Researcher: What is the target, and where does the binder sit?

Modeller: It is a methyltransferase from Micromonosporaceae, possibly a single domain. The site is a patch of strands with neighbouring loops and helices, mixing hydrophobic and charged side chains. Whether a change raises or lowers binding is a computed prediction, as is every structure here, and none of it is checked by experiment.

Researcher: The target sequence is MTETGPVFDRIGATYSEAFADRPGQLAAGRWLMDRLAGRDKPLVLDVGCGSGEPTARQLIDGGMHVVGIDTSPVMLELARHTVPEAIFVERDLFDLDGLHPTQQRFDGVVAFFSLLLLPRPDVEKALDDIHHVLAHDGVFALGMVEGDSDHLMRDFLGTQVPLTAYPREELPHLLNRHGFVVEELRADYWEPAPIPTVPTTPQTHLYAYCTAARPD

The starting 91-residue minibinder, our first incumbent, is SEEEKKKLVEELEKELDKIIKEYNKHPDKKDPKFKKEILDKLKKVIDKLLEIIKEEKQKKGKEKFLEENDDFLTKVLRLVAIAYILVDELK

The predicted pose of the binder on its target:
């Protein structure tokens, strides 16, 4: 069922090299930190944290407490070396209950290019689980590849990966149905860094800047 | 005093940060002796944080323990949550 960790293990070093320049992801992290400004060292969950670069590093430098989750033990060990100030847990994104032992909720959640490996029903379940662990006034930043597919095998950095993507017109509606208010949706054209012998293609990245919707 | 409690929480936050770094940098995280050492340090921090929560609960009485705008209690609960997440990782 869950294939996120093994896929990134197969393309790990190539992924890091291709995604060395990630201005859209950094901008989304900055938006989230700006929204949390004024809180005393807020707690942020990084879903699919990989090596901790750039996002866990960015969040720590911005004064957050960070918990990163990923299914790759190899990536997590790199993350612990790279970002020693954060907690990194080997965890499937469908097993968030263990990250909430005291009913304390996260002030923020980021999920950058980690949900796209799930079939659409599982993306929706993940959005519900993320909403559940967020504090009442919590914020959520989501990064996805723009498209229209449901767990469809695509060539990515020389490897076949299942890819779920939504049109930019549909992604805000998806988020709204799962309890989020979308404050901004950015569409960023992105080109991977050139890697010898690895075919790369440009992508459009969608970044959704969200808050948890609450009745009061 | 309230200022003494705030200073203690700041010190416990720094101690928790040190424990996290110690865990992350250790070359053999599965070593039972290392695990016990980290767990013992975490238990000391957790015990002190829980005592602070107990005192705040008594001070508030029947009022809302879950009051969202209580920044001090929110910070203490956040630190407890972080510490327990690391405890669970050590299991």
């Amino acid at each position: 069922m869950t294939e996120t960790g093994p896929v990134f293990d197969r393309i790990g070093a190539t992924y890091s090299e291709a995604f060395a320049d990630r201005p859209g992801q950094l901008a989304a992290g900055r938006w989230l930190m700006d929204r949390l400004a004024g809180r005393d060292k807020p707690l942020v969950l990084d879903v699919g944290c990989g090596s901790g670069e750039p996002t866990a590093r960015q969040l720590i430098d911005g004064g957050m407490h960070v918990v990163g989750i990923d299914t790759s033990p190899v990536m997590l060990e790199l993350a612990r070396h790279t970002v020693p100030e954060a907690i990194f847990v080997e965890r499937d994104l469908f097993d968030l209950d263990g990250l909430h032992p005291t009913q304390q909720r996260f002030d923020g959640v980021v999920a950058f290019f980690s949900l796209l490996l799930l079939p659409r029903p599982d993306v929706e379940k993940a959005l519900d689980d993320i909403h559940h662990v967020l504090a009442h006034d919590g914020v959520f930043a989501l990064g996805m590849v723009e498209g229209d597919s449901d767990h469809l095998m695509r060539d990515f950095l020389g490897t076949q990966v299942p890819l779920t993507a939504y049109p930019r017109e549909e992604l805000p509606h998806l988020l709204n149905r799962h309890g989020f208010v979308v404050e901004e949706l950015r569409a960023d054209y992105w080109e991977p860094a050139p890697i010898p012998t690895v075919p790369t293609t440009p992508q459009t990245h969608l970044y959704a800047y969200c808050t948890a919707a609450r009745p009061d | 005093s309230e200022e003494e409690k705030k200073k203690l929480v700041e010190e416990l936050e720094k101690e928790l940060d040190k424990i996290i770094k110690e865990y992350n940098k250790h070359p053999d995280k599965k070593d039972p002796k290392f695990k016990k050492e980290i767990l013992d340090k975490l238990k000391k921090v957790i015990d002190k944080l829980l005592e602070i929560i107990k005192e705040e609960k008594q001070k508030k009485g029947k009022e809302k323990f879950l009051e969202e705008n209580d920044d001090f209690l929110t910070k203490v609960l956040r630190l407890v949550a972080i510490a327990y997440i690391l405890v669970d990782e050590l299991k």

The first mutant is E13Q/I20L/N24E/A81L. In binder helix 1, E13 hydrogen-bonds to target H65, I20 rests on A86 and I87, and N24 bonds to the backbone of P84 and A86. In helix 3, A81 meets target Q104. What happens?

Modeller: It ranks far lower, with no reliable placement on the target. Glutamate at 24 lacks the amide hydrogens that can bond to backbone carbonyls, a plausible cause, though no change is isolated.

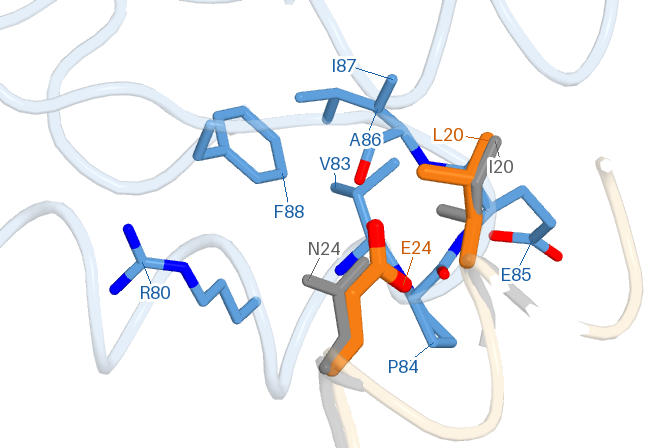
Binder changes N24E and I20L overlaid on the earlier pose near target R80, P84, A86 and I87, with old side chains gray, new ones orange and target residues blue. Each close-up shows one of several predicted models, with close polar atoms joined by dashes; the discussion ignores those that don't recur across predictions.

Researcher: And K21R/Y23M/N24E/K75N? Binder K21 lies against target E85, Y23 grazes R80, N24 makes those backbone bonds, and K75 in helix 3 forms a salt bridge with D40.

Modeller: It scores far below the incumbent, and its position is uncertain. The recurrence of N24E adds to that suspicion, but removing the charge that pairs with target D40 could also matter.

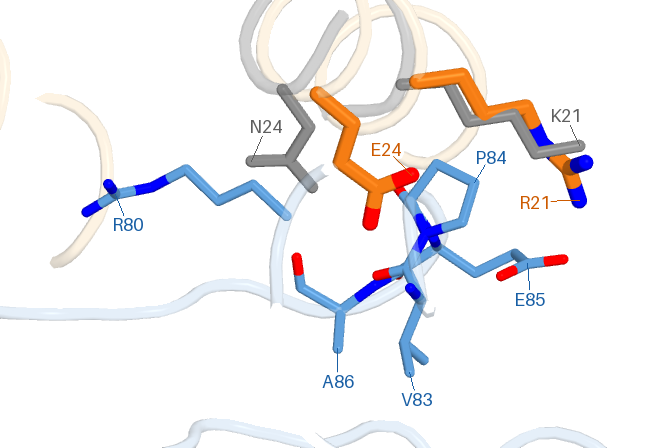
Binder changes N24E and K21R overlaid on the earlier pose near target R80, P84, E85 and A86.

Researcher: What about E68H? Binder E68 is in a loop and just brushes target H136.

Modeller: It is predicted to be harmless, with no gain. The histidine finds no lasting partner, suggesting a peripheral position. The start remains the incumbent.

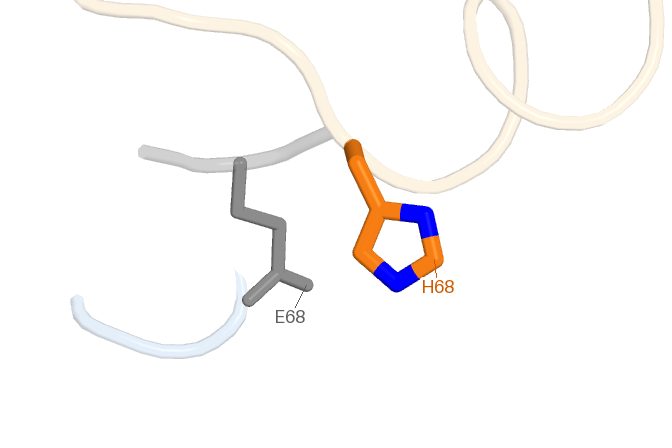
Binder change E68H, with the old binder overlaid on the new pose and no target residue near enough to draw.

Researcher: Next is E89Y. In binder helix 3, E89 forms a salt bridge with target R80 and touches V89.

Modeller: It ranks about level and is not kept. The tyrosine hydrogen-bonds to target R80 and lies against V89 and E90, so added surface may offset the lost charge pair.

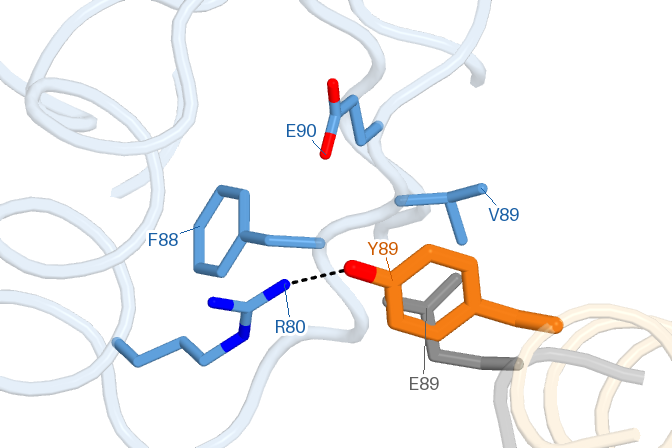
Binder change E89Y beside target R80, V89 and E90.

Researcher: And D17L? Binder D17, in helix 1, forms a salt bridge with target K41.

Modeller: This is a better predicted binder and becomes the incumbent. The leucine only skims target E85, so new contacts hardly explain it. An exposed salt bridge may be worth little, and shedding an acid near E85 may help.

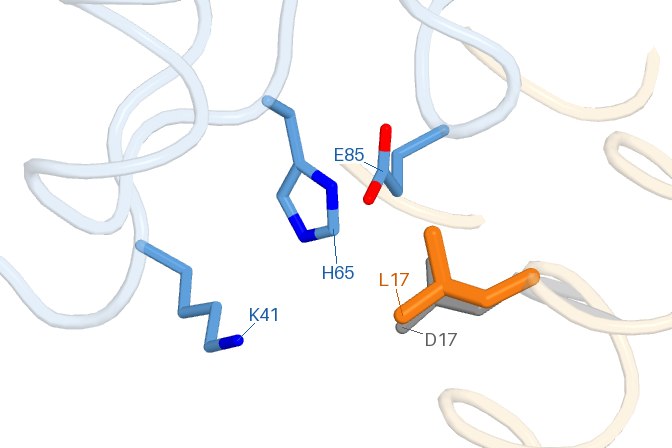
Binder change D17L near target K41, H65 and E85.

Researcher: Now add L50E/I82A/Y84R/E89Y. Binder L50, in helix 2, has no regular target partner. In helix 3, I82 sits against target L43, H65 and I87, Y84 against P101 and T102, and E89 pairs with R80.

Modeller: The predicted effect is positive, and this is the new incumbent. Binder E50 and R84 make no persistent target contact, A82 only grazes target L43 and I87, and Y89 again engages R80, V89 and E90.

Elsewhere, binder K29 gains contact with target R80, L77 with Q103, and L79 with H65. Binder E13 loses its hydrogen bond to target H65, R78 leaves L43, and V80 leaves T102. A smaller residue at 82 may let the helix settle differently, but no change can take the credit, and E89Y alone is neutral.

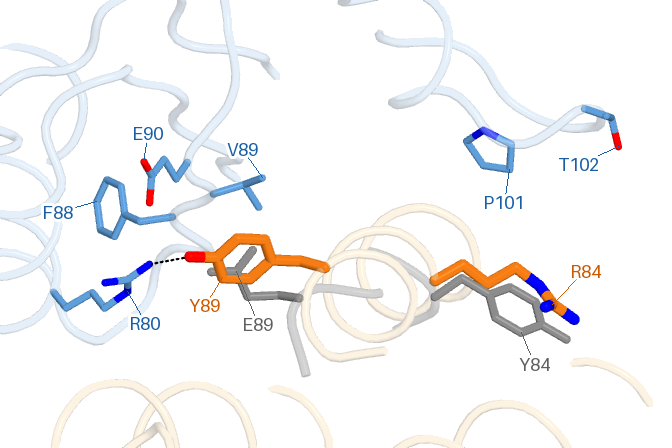
Binder changes E89Y and Y84R near target R80, V89, E90, P101 and T102.

Researcher: How does L17Y/K29R/K75Y/R78E fare? Binder L17 now rests on target E85, loop residue K29 pairs with E77, and K75 with D40. Binder R78, in helix 3, forms a salt bridge with target D107, bonds to the D40 backbone and touches P42 and Q104.

Modeller: It is a poorer predicted binder. Binder Y17 hydrogen-bonds to target H65, and R29 keeps the E77 pairing but sits near positive R80. Binder Y75 touches target D40 and K41 without a salt bridge, while E78 touches L43 and faces negative D107. Losing the pairings with these target aspartates probably outweighs the new bond.

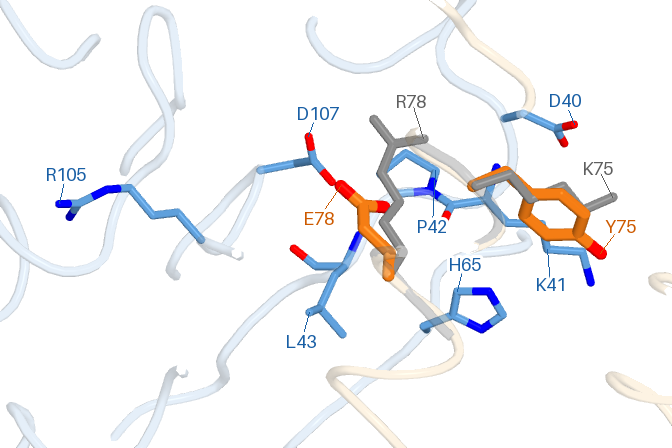
Binder changes R78E and K75Y near target D40, K41, L43 and D107.

Researcher: What of I20V? Binder I20 leans on target I87.

Modeller: The ranking is essentially unchanged, so I20 stays. Valine still reaches target I87, and a slightly shorter branched hydrophobe seems sufficient.

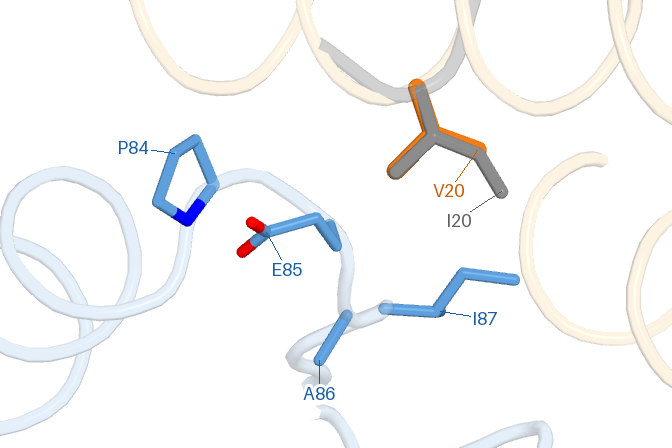
Binder change I20V beside target A86 and I87.

Researcher: Consider E13Y/R78Y/A81H/A82G. Binder E13 now pairs with target K41 and touches H65, R78 pairs with D107, A81 meets P101, and A82 brushes L43 and I87.

Modeller: The predicted effect is strongly negative, and no dependable complex emerges. Lost salt bridges, crowding at binder position 81 and a helix loosened by glycine are all possible causes.

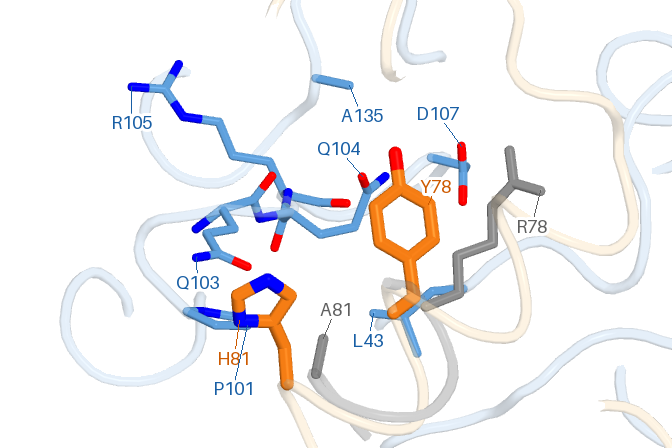
Binder changes R78Y and A81H overlaid on the earlier pose near target P101, Q104 and D107.

Researcher: And K25W? Binder K25, in helix 1, lies against target P84.

Modeller: It scores on a par with the incumbent and is not adopted. Tryptophan keeps the contact with target P84 and adds H81, but extra surface here apparently buys little.

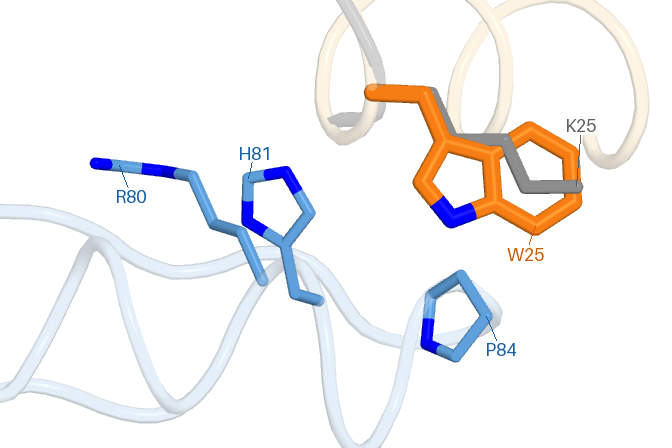
Binder change K25W near target R80, H81 and P84.

Researcher: Next is I20M/K57Y/K75R/I85F. Binder I20 touches target I87, K57 in helix 2 skims Q103, and K75 pairs with D40. Binder I85, in helix 3, nestles against target V67 and F106.

Modeller: It ranks much lower, without a trustworthy pose. A rigid phenyl ring may be too bulky for the hydrophobic patch at target V67 and F106, though the other changes could contribute.

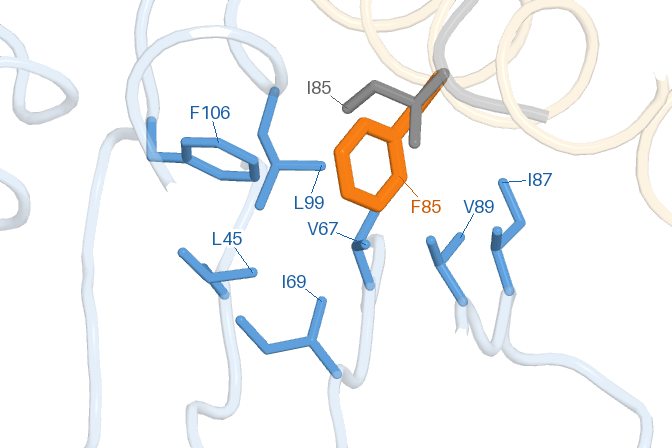
Binder change I85F overlaid on the earlier pose near target V67, L99 and F106.

Researcher: What about E13R/I20E/K21M/R78I? Binder E13 pairs with target K41, I20 touches I87, K21 now meets P84, and R78 pairs with D107.

Modeller: These are predicted to be very harmful together, and the docking is unresolved. On the incumbent's geometry, they would put a positive charge beside target K41 and an acid against hydrophobic I87, and leave D107 without its partner. Any of these might be responsible.

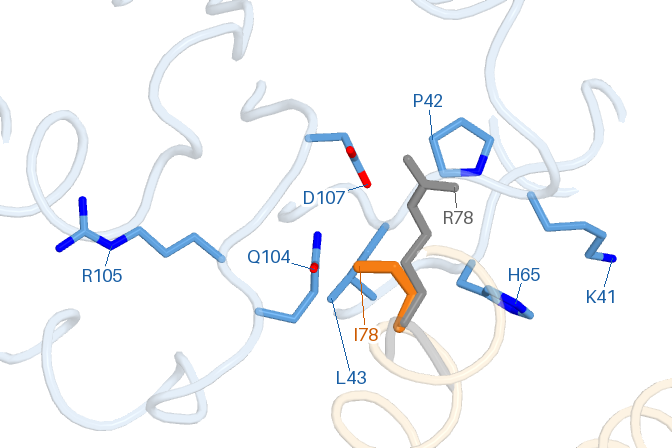
Binder change R78I overlaid on the earlier pose near target P42, Q104 and D107.

Researcher: And K21E/N69R/R78F/Y89I? Binder K21 touches target P84, loop residue N69 has no regular partner, R78 pairs with D107, and Y89 bonds to R80.

Modeller: This is a far poorer predicted binder, with no convincing placement. Neither phenylalanine at 78 nor isoleucine at 89 can supply the former side-chain hydrogen bonds, which may explain part of the drop.

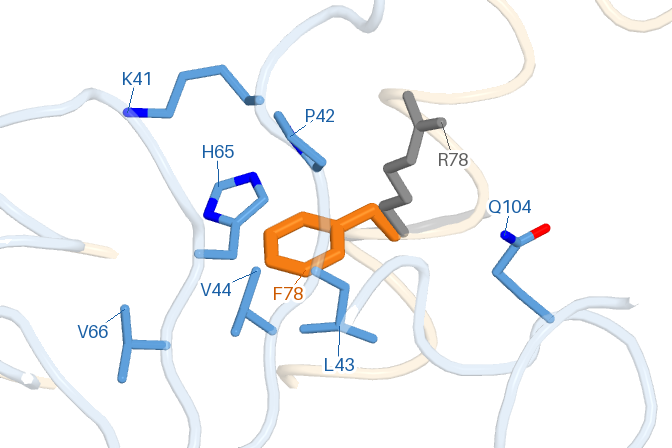
Binder change R78F overlaid on the earlier pose near target K41, P42, L43 and H65.

Researcher: What does L86K do? Binder L86, in helix 3, sits against target I87.

Modeller: It scores far below the incumbent, and the binder has no clear resting place. This single change is enough, probably because it forces a charge against a hydrophobic side chain. It might also disturb the binder's own helix packing.

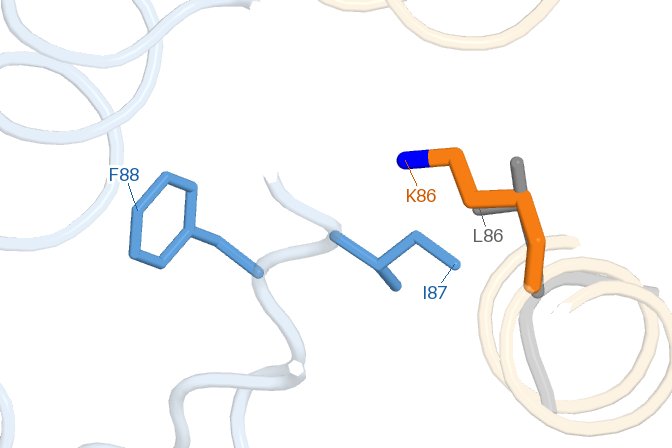
Binder change L86K overlaid on the earlier pose beside target I87 and F88.

Researcher: How about T74N/R78N/I85M/Y89L, all in helix 3? Binder T74 grazes target Q104, R78 pairs with D107, I85 meets V67 and F106, and Y89 bonds to R80.

Modeller: It ranks far lower. Binder N74 still grazes target Q104, N78 touches L43 and hydrogen-bonds to Q104 and D107, and M85 retains V67 and F106. Binder L89 keeps only target V89. Neutral hydrogen bonds may be a poor substitute for the salt bridge, and losing the bond to target R80 could add to the cost.

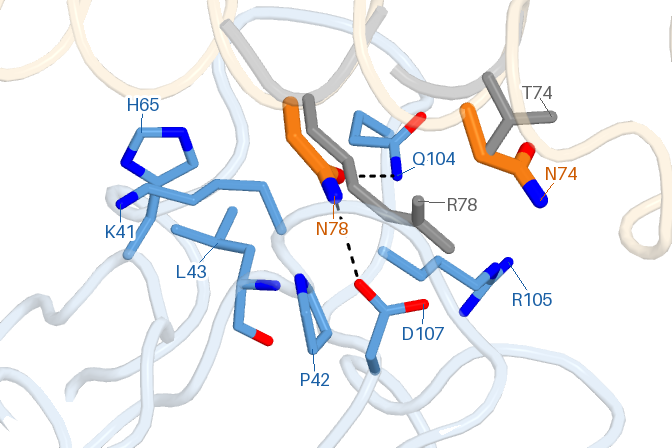
Binder changes R78N and T74N near target L43, Q104 and D107.

Researcher: Which design comes out on top?

Modeller: The incumbent carrying D17L/L50E/I82A/Y84R/E89Y. It ranks higher than the start, and its interface is predicted with confidence. Its sequence is SEEEKKKLVEELEKELLKIIKEYNKHPDKKDPKFKKEILDKLKKVIDKLEEIIKEEKQKKGKEKFLEENDDFLTKVLRLVAAARILVDYLK

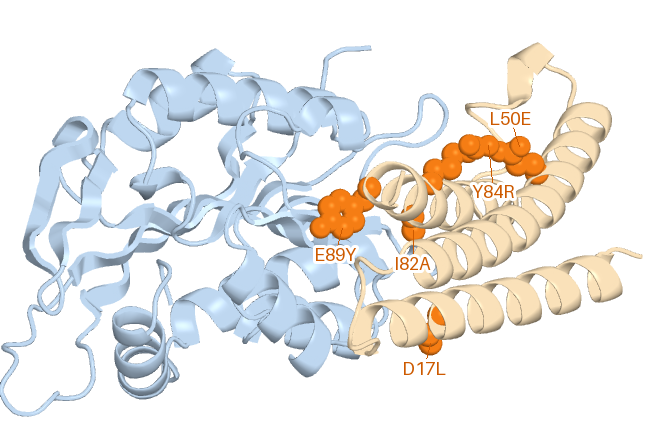
The whole final complex, with the target pale blue, the binder pale orange and side chains that differ from the start as orange spheres.

Researcher: So what does this target want from a binder?

Modeller: The predictions favor a hydrophobic centre ringed by polar partners. Binder L86 and isoleucine or valine at 20 cover target I87, while I85 meets V67 and F106. Leucine is preferred to aspartate at binder position 17, small residues are compatible with 81 and 82, and 25 and 68 tolerate the substitutions tried.

Around that centre, the predictions favor binder R78 for target D107 and the D40 backbone, K75 for D40, and N24 for the backbone of P84 and A86. Binder E13 and K29 pair with target K41 and E77, and tyrosine or glutamate at 89 serves R80.

The clearest thing to avoid is lysine at binder position 86. Replacing R78 or N24, adding bulk at 81 or 85, and putting an acid at 20 also look risky, though that evidence comes only from combined changes.